The surface this binder covers is a patch of strands and flanking loops on a C-type lectin domain-containing protein from Archelosauria. It mixes positively charged arginines with polar and nonpolar side chains.

The target: CPMDWRLHGDKCYWVSREYKTWNESHSDCITRGSQLLVMQDREELEALQDLTQGRAQFWVGLSCPSPGKAWTWLDGSQLDPTPQLLVPRLAEGNSCGVVRGNRIHSQSCSSALQWICQRD

The starting design, an 88-residue minibinder that meets it mainly through helices 3 and 4: MLEELIEEIKKYYPEVYRRLRRLYDRIEEYRRSGGKFSEREKEEMVRELDYLYELLDKLVDIDIDYYYLQEKVLNRLNDLMFKYGVIQ

Predicted complex (target, then binder):
């Protein structure tokens, strides 16, 4: 992994100290040769708890552009609709995915949050 | 007004209300001081907001109050802290 990135499994992860909107966070990950976190399973989320150092919430590469549309990861896959992973509520258009604790929550994409980049 | 949204919580969650009110008041104090808090004081404000989000997670199975706390109060406090420069 690059300097200041954490290896877990076969991926490298980096957590920002700054706050940015979802789009700015996505762009920042791209400048680092990476992308916002695309989660494959819950074990990945649990493994990142040490890296987040007790901070509450972080942007991930998940978004929902309109009400009633599926939540979609940056790799084009759809969020697995299990209630254990996603907190159930009505999607409001232009919402983005946030990891908080052991679940995914929605937030306005224009809010400024810390974020997680991933790189293979 | 964010202050009024916080006041609505008092009758339902008085302990959460006291923390929200205290954080809101600290944010306004920061603004009035022209941003003259130490880094430690700013970190304490961030920790308090983080703690409030963790408290919210314990309420996730409670219906409308979760949405209200997150969208109308906590997210707006986060945005205000960013706007005033408590977080960057």
């Amino acid at each position: 992994c690059p300097m200041d990135w954490r290896l877990h499994g076969d991926k490298c992860y980096w957590v920002s100290r700054e706050y940015k909107t979802w789009n700015e966070s996505h762009s920042d990950c791209i400048t680092r040769g990476s992308q916002l976190l695309v989660m494959q399973d819950r074990e990945e989320l649990e493994a990142l708890q040490d890296l987040t150092q007790g901070r509450a919430q972080f942007w991930v590469g998940l978004s929902c552009p309109s009400p009633g549309k599926a939540w979609t990861w940056l790799d084009g896959s759809q969020l697995d609709p299990t209630p254990q992973l996603l907190v159930p509520r009505l999607a409001e258009g232009n919402s983005c995915g946030v990891v908080r604790g052991n679940r995914i929550h929605s937030q306005s994409c224009s809010s400024a949050l810390q974020w997680i980049c991933q790189r293979d | 007004m964010l202050e009024e949204l916080i006041e609505e919580i008092k009758k339902y969650y008085p302990e959460v209300y006291r923390r929200l009110r205290r954080l809101y008041d600290r944010i306004e104090e920061y603004r009035r001081s022209g941003g003259k808090f130490s880094e430690r004081e700013k970190e304490e404000m961030v920790r308090e907001l983080d703690y409030l989000y963790e408290l919210l997670d314990k309420l996730v199975d409670i219906d409308i109050d979760y949405y209200y706390l997150q969208e109308k109060v906590l997210n707006r406090l986060n945005d205000l802290m960013f706007k005033y420069g408590v977080i960057q």

Every structure here is predicted, and every verdict on binding is computed rather than measured. Each round makes replacements in the running best binder and is compared with it.

Q: Binder E54 in helix 3 grazes target G54. If we introduce E54->R, should we expect improvement?

A: Yes, a large one is expected, and R54 is carried forward. It hydrogen-bonds to the backbone of target G54, probably helped by arginine's reach and hydrogen-bond donors. Other contacts rearrange, with binder D61 gaining a salt bridge to target R103.

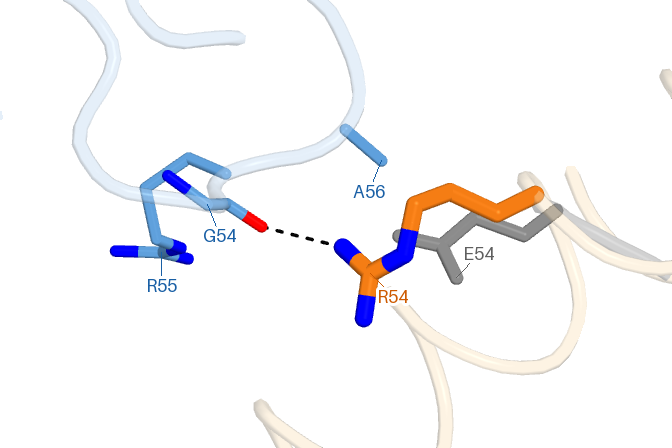
E54->R beside target G54, R55 and A56, with the old side chain gray, the new one orange and the target blue. These views use one predicted model apiece and draw its polar contacts as dashes; the discussion ignores those that don't recur across predictions.

Q: Binder D57 in helix 3 bonds to target R103 and H105, while binder F82 in helix 4 rests against target Y19 and A112. Are D57->A and F82->D likely to strengthen binding?

A: No, they probably weaken it greatly. No reliable complex emerges. Putting charge into a nonpolar contact may be costly, though either replacement could be responsible.

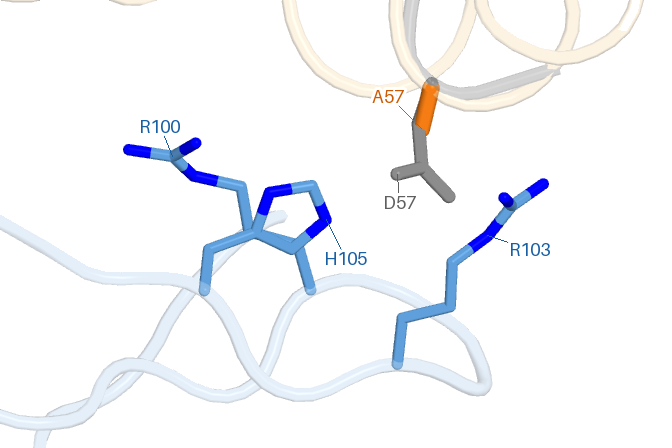
D57->A, overlaid on the earlier pose, near target R100, R103 and H105.

Q: Binder R54 holds the backbone of target G54, and binder F82 covers target Y19 and A112. Do R54->P and F82->P improve recognition?

A: No, predicted recognition worsens sharply, with no convincing placement. Proline lacks the backbone hydrogen a helix needs, so either helix may be distorted.

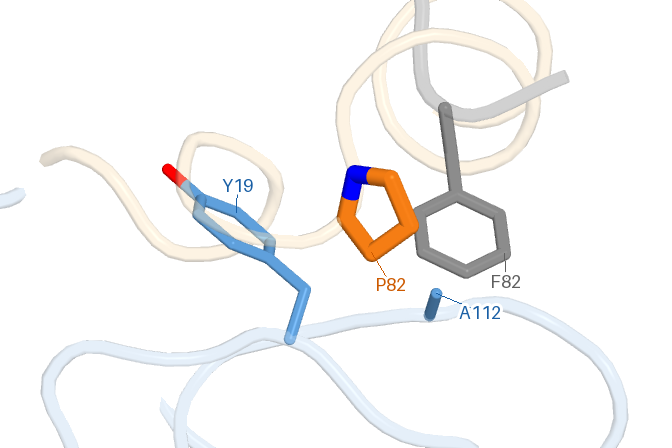
F82->P, overlaid on the earlier pose, near target Y19 and A112.

Q: Binder N75 in helix 4 bonds to target R100 and touches Q107; the binder's terminal Q88 pairs backbones with target Y19. Would you expect N75->Y and Q88->F to destabilise the complex?

A: Yes, it is likely destabilised. The backbone pairing and Q107 contact survive, but Y75 makes no bond to target R100, which may contribute.

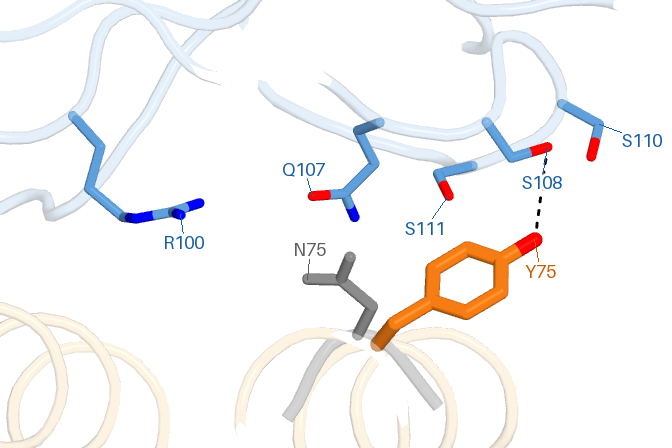
N75->Y near target R100, Q107 and S111.

Q: Binder R21 in helix 2 and D65 in helix 4 make no lasting target contact. Should we expect R21->K and D65->E to boost binding?

A: Yes, a boost is likely, and both join the running best. Neither engages the target, so the contacts offer no direct explanation, although binder V60 and Y67 now lean on target V87.

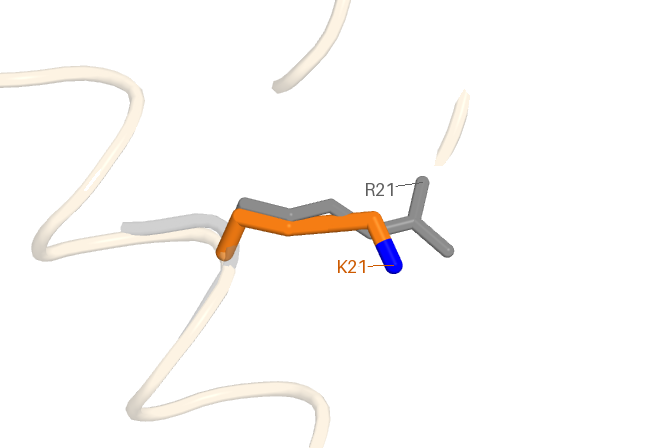
R21->K, with no target residue nearby.

Q: Binder Y68 in helix 4 lies against target P88 and R89, bonding to the former's backbone; binder Q88 pairs with target Y19. If we introduce Y68->Q and Q88->D, should the binder improve?

A: No, expect a steep decline. Q68 only brushes target P88, and D88 only brushes target E18 and Y19. Losing the ring's packing, the backbone pairing or both is the likely cost.

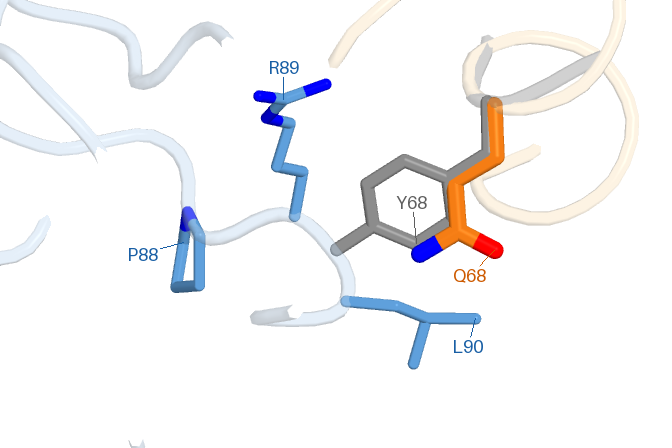
Y68->Q near target P88, R89 and L90.

Q: In helix 3, binder V60 sits against target V87 and R103, and binder D61 salt-bridges that arginine. Are V60->I and D61->Q likely to strengthen binding?

A: No, it is probably far weaker, and no dependable arrangement appears. Neutral glutamine cannot keep the salt bridge, a plausible cause.

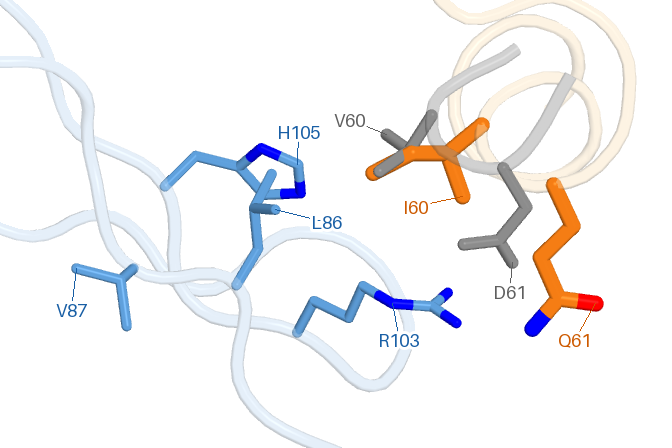
V60->I and D61->Q near target V87, R103 and H105.

Q: Binder Q88 meets target Y19 backbone to backbone. Does Q88->W confer improved recognition?

A: No, predicted recognition is essentially unaffected, and Q88 stays. Tryptophan keeps the same bond, presumably because backbone pairing asks little of the side chain.

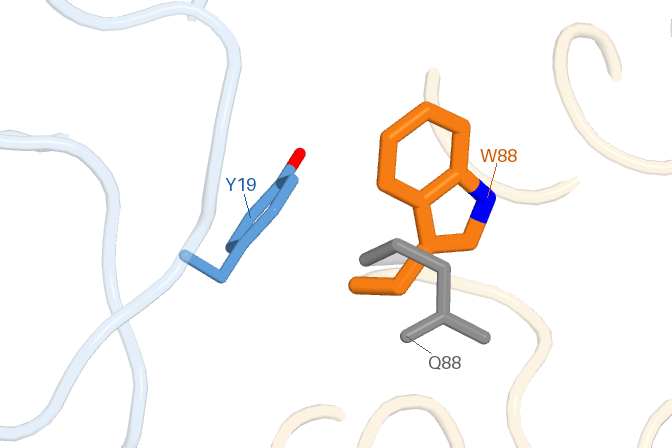
Q88->W beside target Y19.

Q: Binder Y53 in helix 3 spans target A56, Q57 and R100, hydrogen-bonding to the glutamine; binder D61 pairs with target R103. Would you expect Y53->N and D61->Y to destabilise the complex?

A: Yes, it is likely less stable. N53 scarcely reaches those partners, while Y61 touches and hydrogen-bonds to target R103 without pairing charges. Either loss may matter.

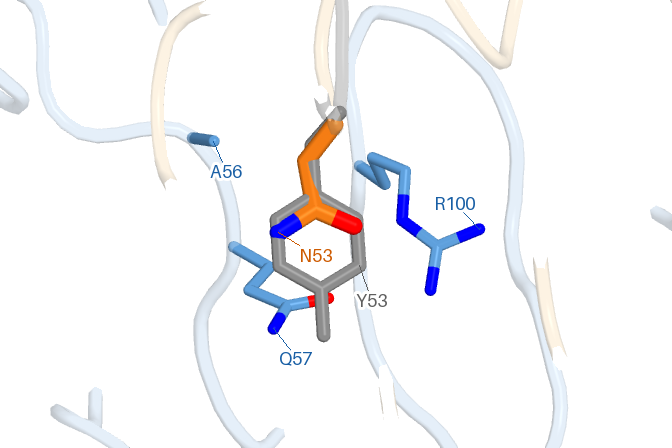
Y53->N near target A56, Q57 and R100.

Q: In helix 4, binder E71 salt-bridges target R89 and R100, and binder N78 bonds to the backbone of target A112. Should we expect E71->H and N78->V to boost binding?

A: No, expect a decline. H71 touches and hydrogen-bonds to target R100, but the salt bridges vanish, and V78 loses the backbone bond. Removing an acid between arginines is plausibly expensive.

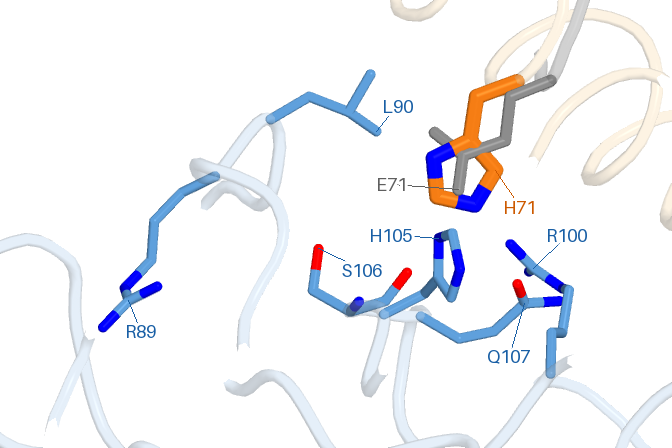
E71->H near target R89, R100 and H105.

Q: Binder Y13 in a loop and L59 in helix 3 have no persistent target partners. With Y13->D and L59->Y, should we expect improvement?

A: No, expect no meaningful change, probably because both positions remain outside the interface. Neither is kept.

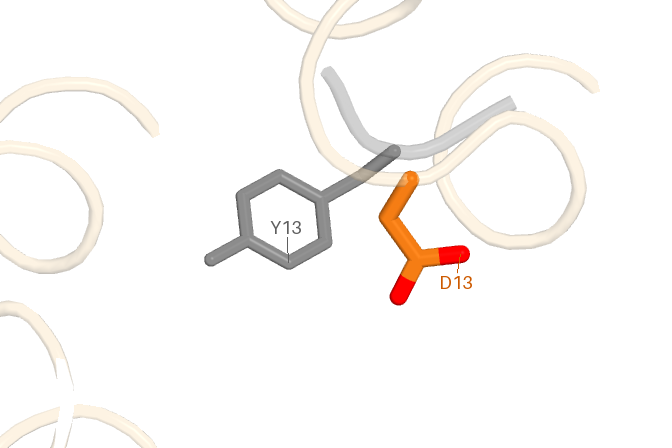
Y13->D, with no target residue in range.

Q: Binder D61 pairs with target R103; binder Y67 in helix 4 rests on target V87 and H105 and hydrogen-bonds to R100 and H105. Are D61->Y and Y67->D likely to strengthen binding?

A: No, they probably weaken it severely. Y61 merely leans on target R103, D67 disengages, and binder V60 and Y68 lose contacts with target V87 and P88. The ring at 67 may support that whole patch, though the salt bridge is also gone.

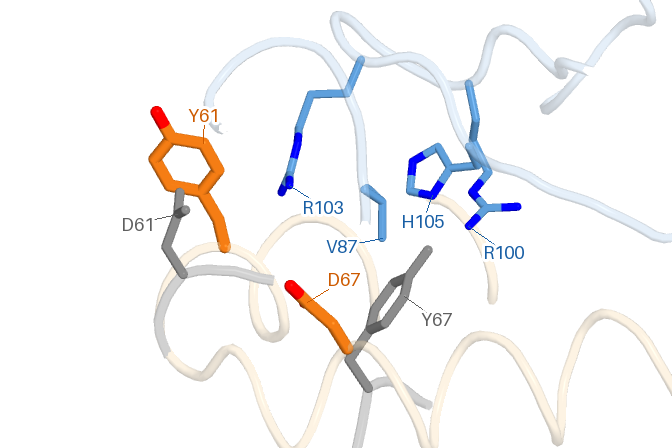
Y67->D and D61->Y near target V87, R100, R103 and H105.

Q: Binder Y68 holds target P88 and R89, and binder D79 in helix 4 bonds to target S111. Do Y68->F and D79->N improve recognition?

A: No, modelled recognition worsens. N79 keeps its bond, but F68 loses its hold, suggesting that tyrosine's hydroxyl anchors the ring. The lost charge at 79 could also contribute.

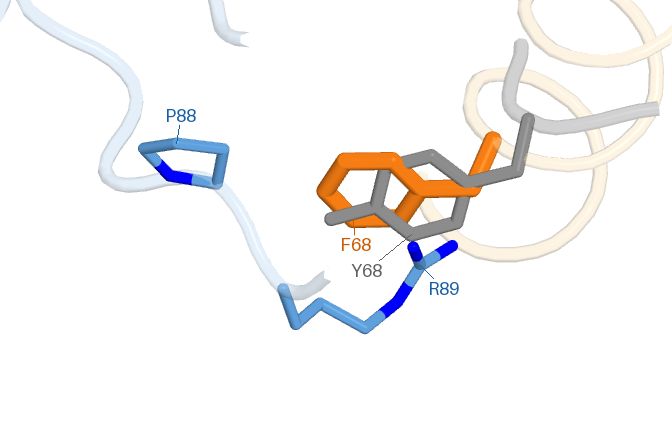
Y68->F near target P88 and R89.

Q: Binder L56 in helix 3 just reaches target R100. Would you expect L56->W to destabilise the complex?

A: Yes, destabilisation is likely. W56 finds no lasting target partner. The contacts explain little, though its bulk might disturb the binder's own packing.

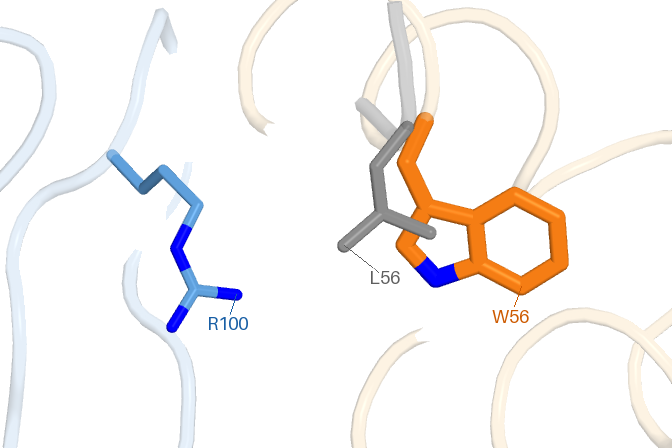
L56->W near target R100.

Q: Binder V60 nestles against target V87 and R103. Should we expect V60->I alone to boost binding?

A: No, expect little change, and valine stays. The similarly branched isoleucine keeps both contacts, which points to D61->Q, alone or in combination, as the earlier problem.

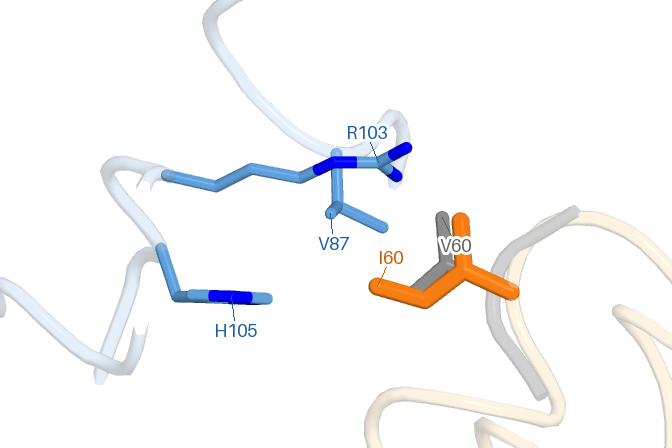
V60->I near target V87, R103 and H105.

Q: Binder D57 now bonds to target H105, and binder N78 to target A112. If we introduce D57->Y and N78->L, should the binder improve?

A: No, expect much the same binding, and neither is kept. Y57 settles against target G101, while L78 only skims the surface. The original hydrogen bonds appear dispensable, unless the new packing compensates.

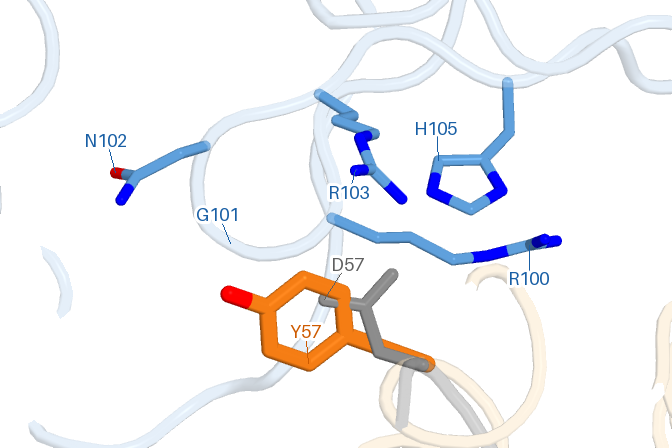
D57->Y near target G101, R103 and H105.

Q: Binder I64 in helix 4 grazes target V87, and binder F82 lies on target Y19 and A112. Are I64->Q and F82->I likely to strengthen binding?

A: No, they probably weaken it greatly, leaving no trustworthy bound model. Isoleucine may be a poor substitute for a flat ring, but the effect of Q64 cannot be separated.

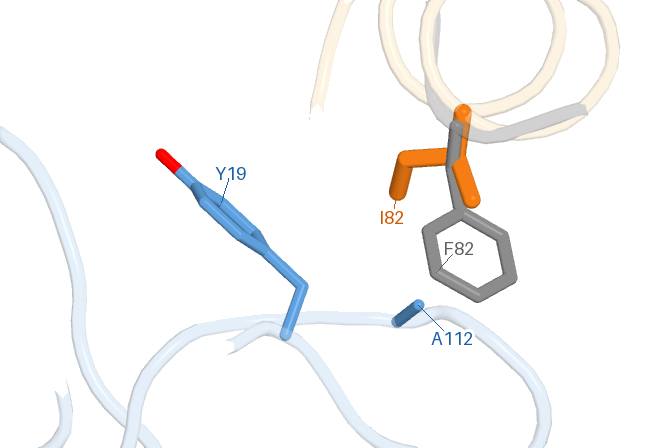
F82->I near target Y19 and A112.

Q: Binder Y67 touches target V87 and H105 and bonds to R100 and H105; binder K72 in helix 4 has no regular target partner. Do Y67->F and K72->D confer improved recognition?

A: Yes, predicted recognition improves, and both are carried forward. F67 retains the packing without the hydrogen bonds, and D72 salt-bridges target R89. The charge reversal plausibly helps, though neither replacement is tested alone.

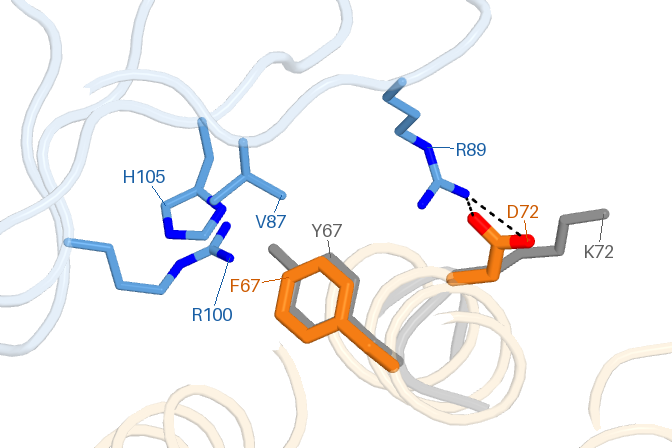
Y67->F and K72->D near target V87, R89, R100 and H105.

Q: Binder L55 in helix 3 has no consistent target contact, and binder V60 meets target V87 and R103. Would you expect L55->V and V60->I to destabilise the complex?

A: No, stability likely stays about the same, and neither is kept. V55 remains unengaged and I60 touches only target R103. Both changes are probably mild enough to tolerate.

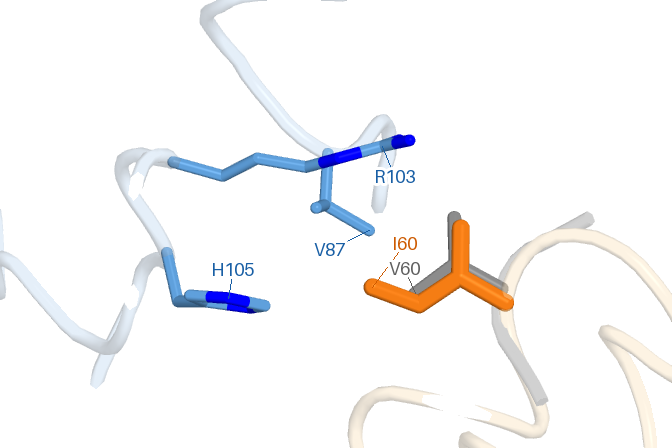
V60->I beside target V87, R103 and H105.

The overall best carries R21->K, E54->R, D65->E, Y67->F and K72->D, and is predicted to bind far better than the start: MLEELIEEIKKYYPEVYRRLKRLYDRIEEYRRSGGKFSEREKEEMVRELDYLYRLLDKLVDIDIEYFYLQEDVLNRLNDLMFKYGVIQ

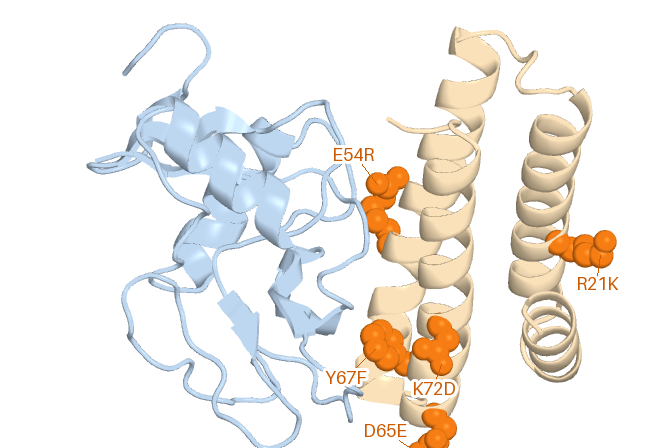
The final complex, with the target pale blue, the binder pale orange and side chains that differ from the start as orange spheres.

So what does this target want? The predictions favor acids facing its arginines: binder D50 at target R55, D61 at target R103, E71 at target R89 and R100, and D72 at target R89. They also favor arginine at binder position 54, reaching the backbone of target G54, the only gain traced to a single replacement.

The favored packing is largely aromatic: binder Y53 over target A56, Q57 and R100, F67 over target V87 and H105, Y68 with its hydroxyl at target P88, and F82 over target Y19 and A112. Binder position 60 accepts valine or isoleucine, and position 88 accepts glutamine or tryptophan with its backbone pairing intact.

Although much of the evidence comes from paired replacements, the predictions argue against removing those rings, neutralising binder D61 or E71, putting tryptophan at 56, or placing proline in the interface helices.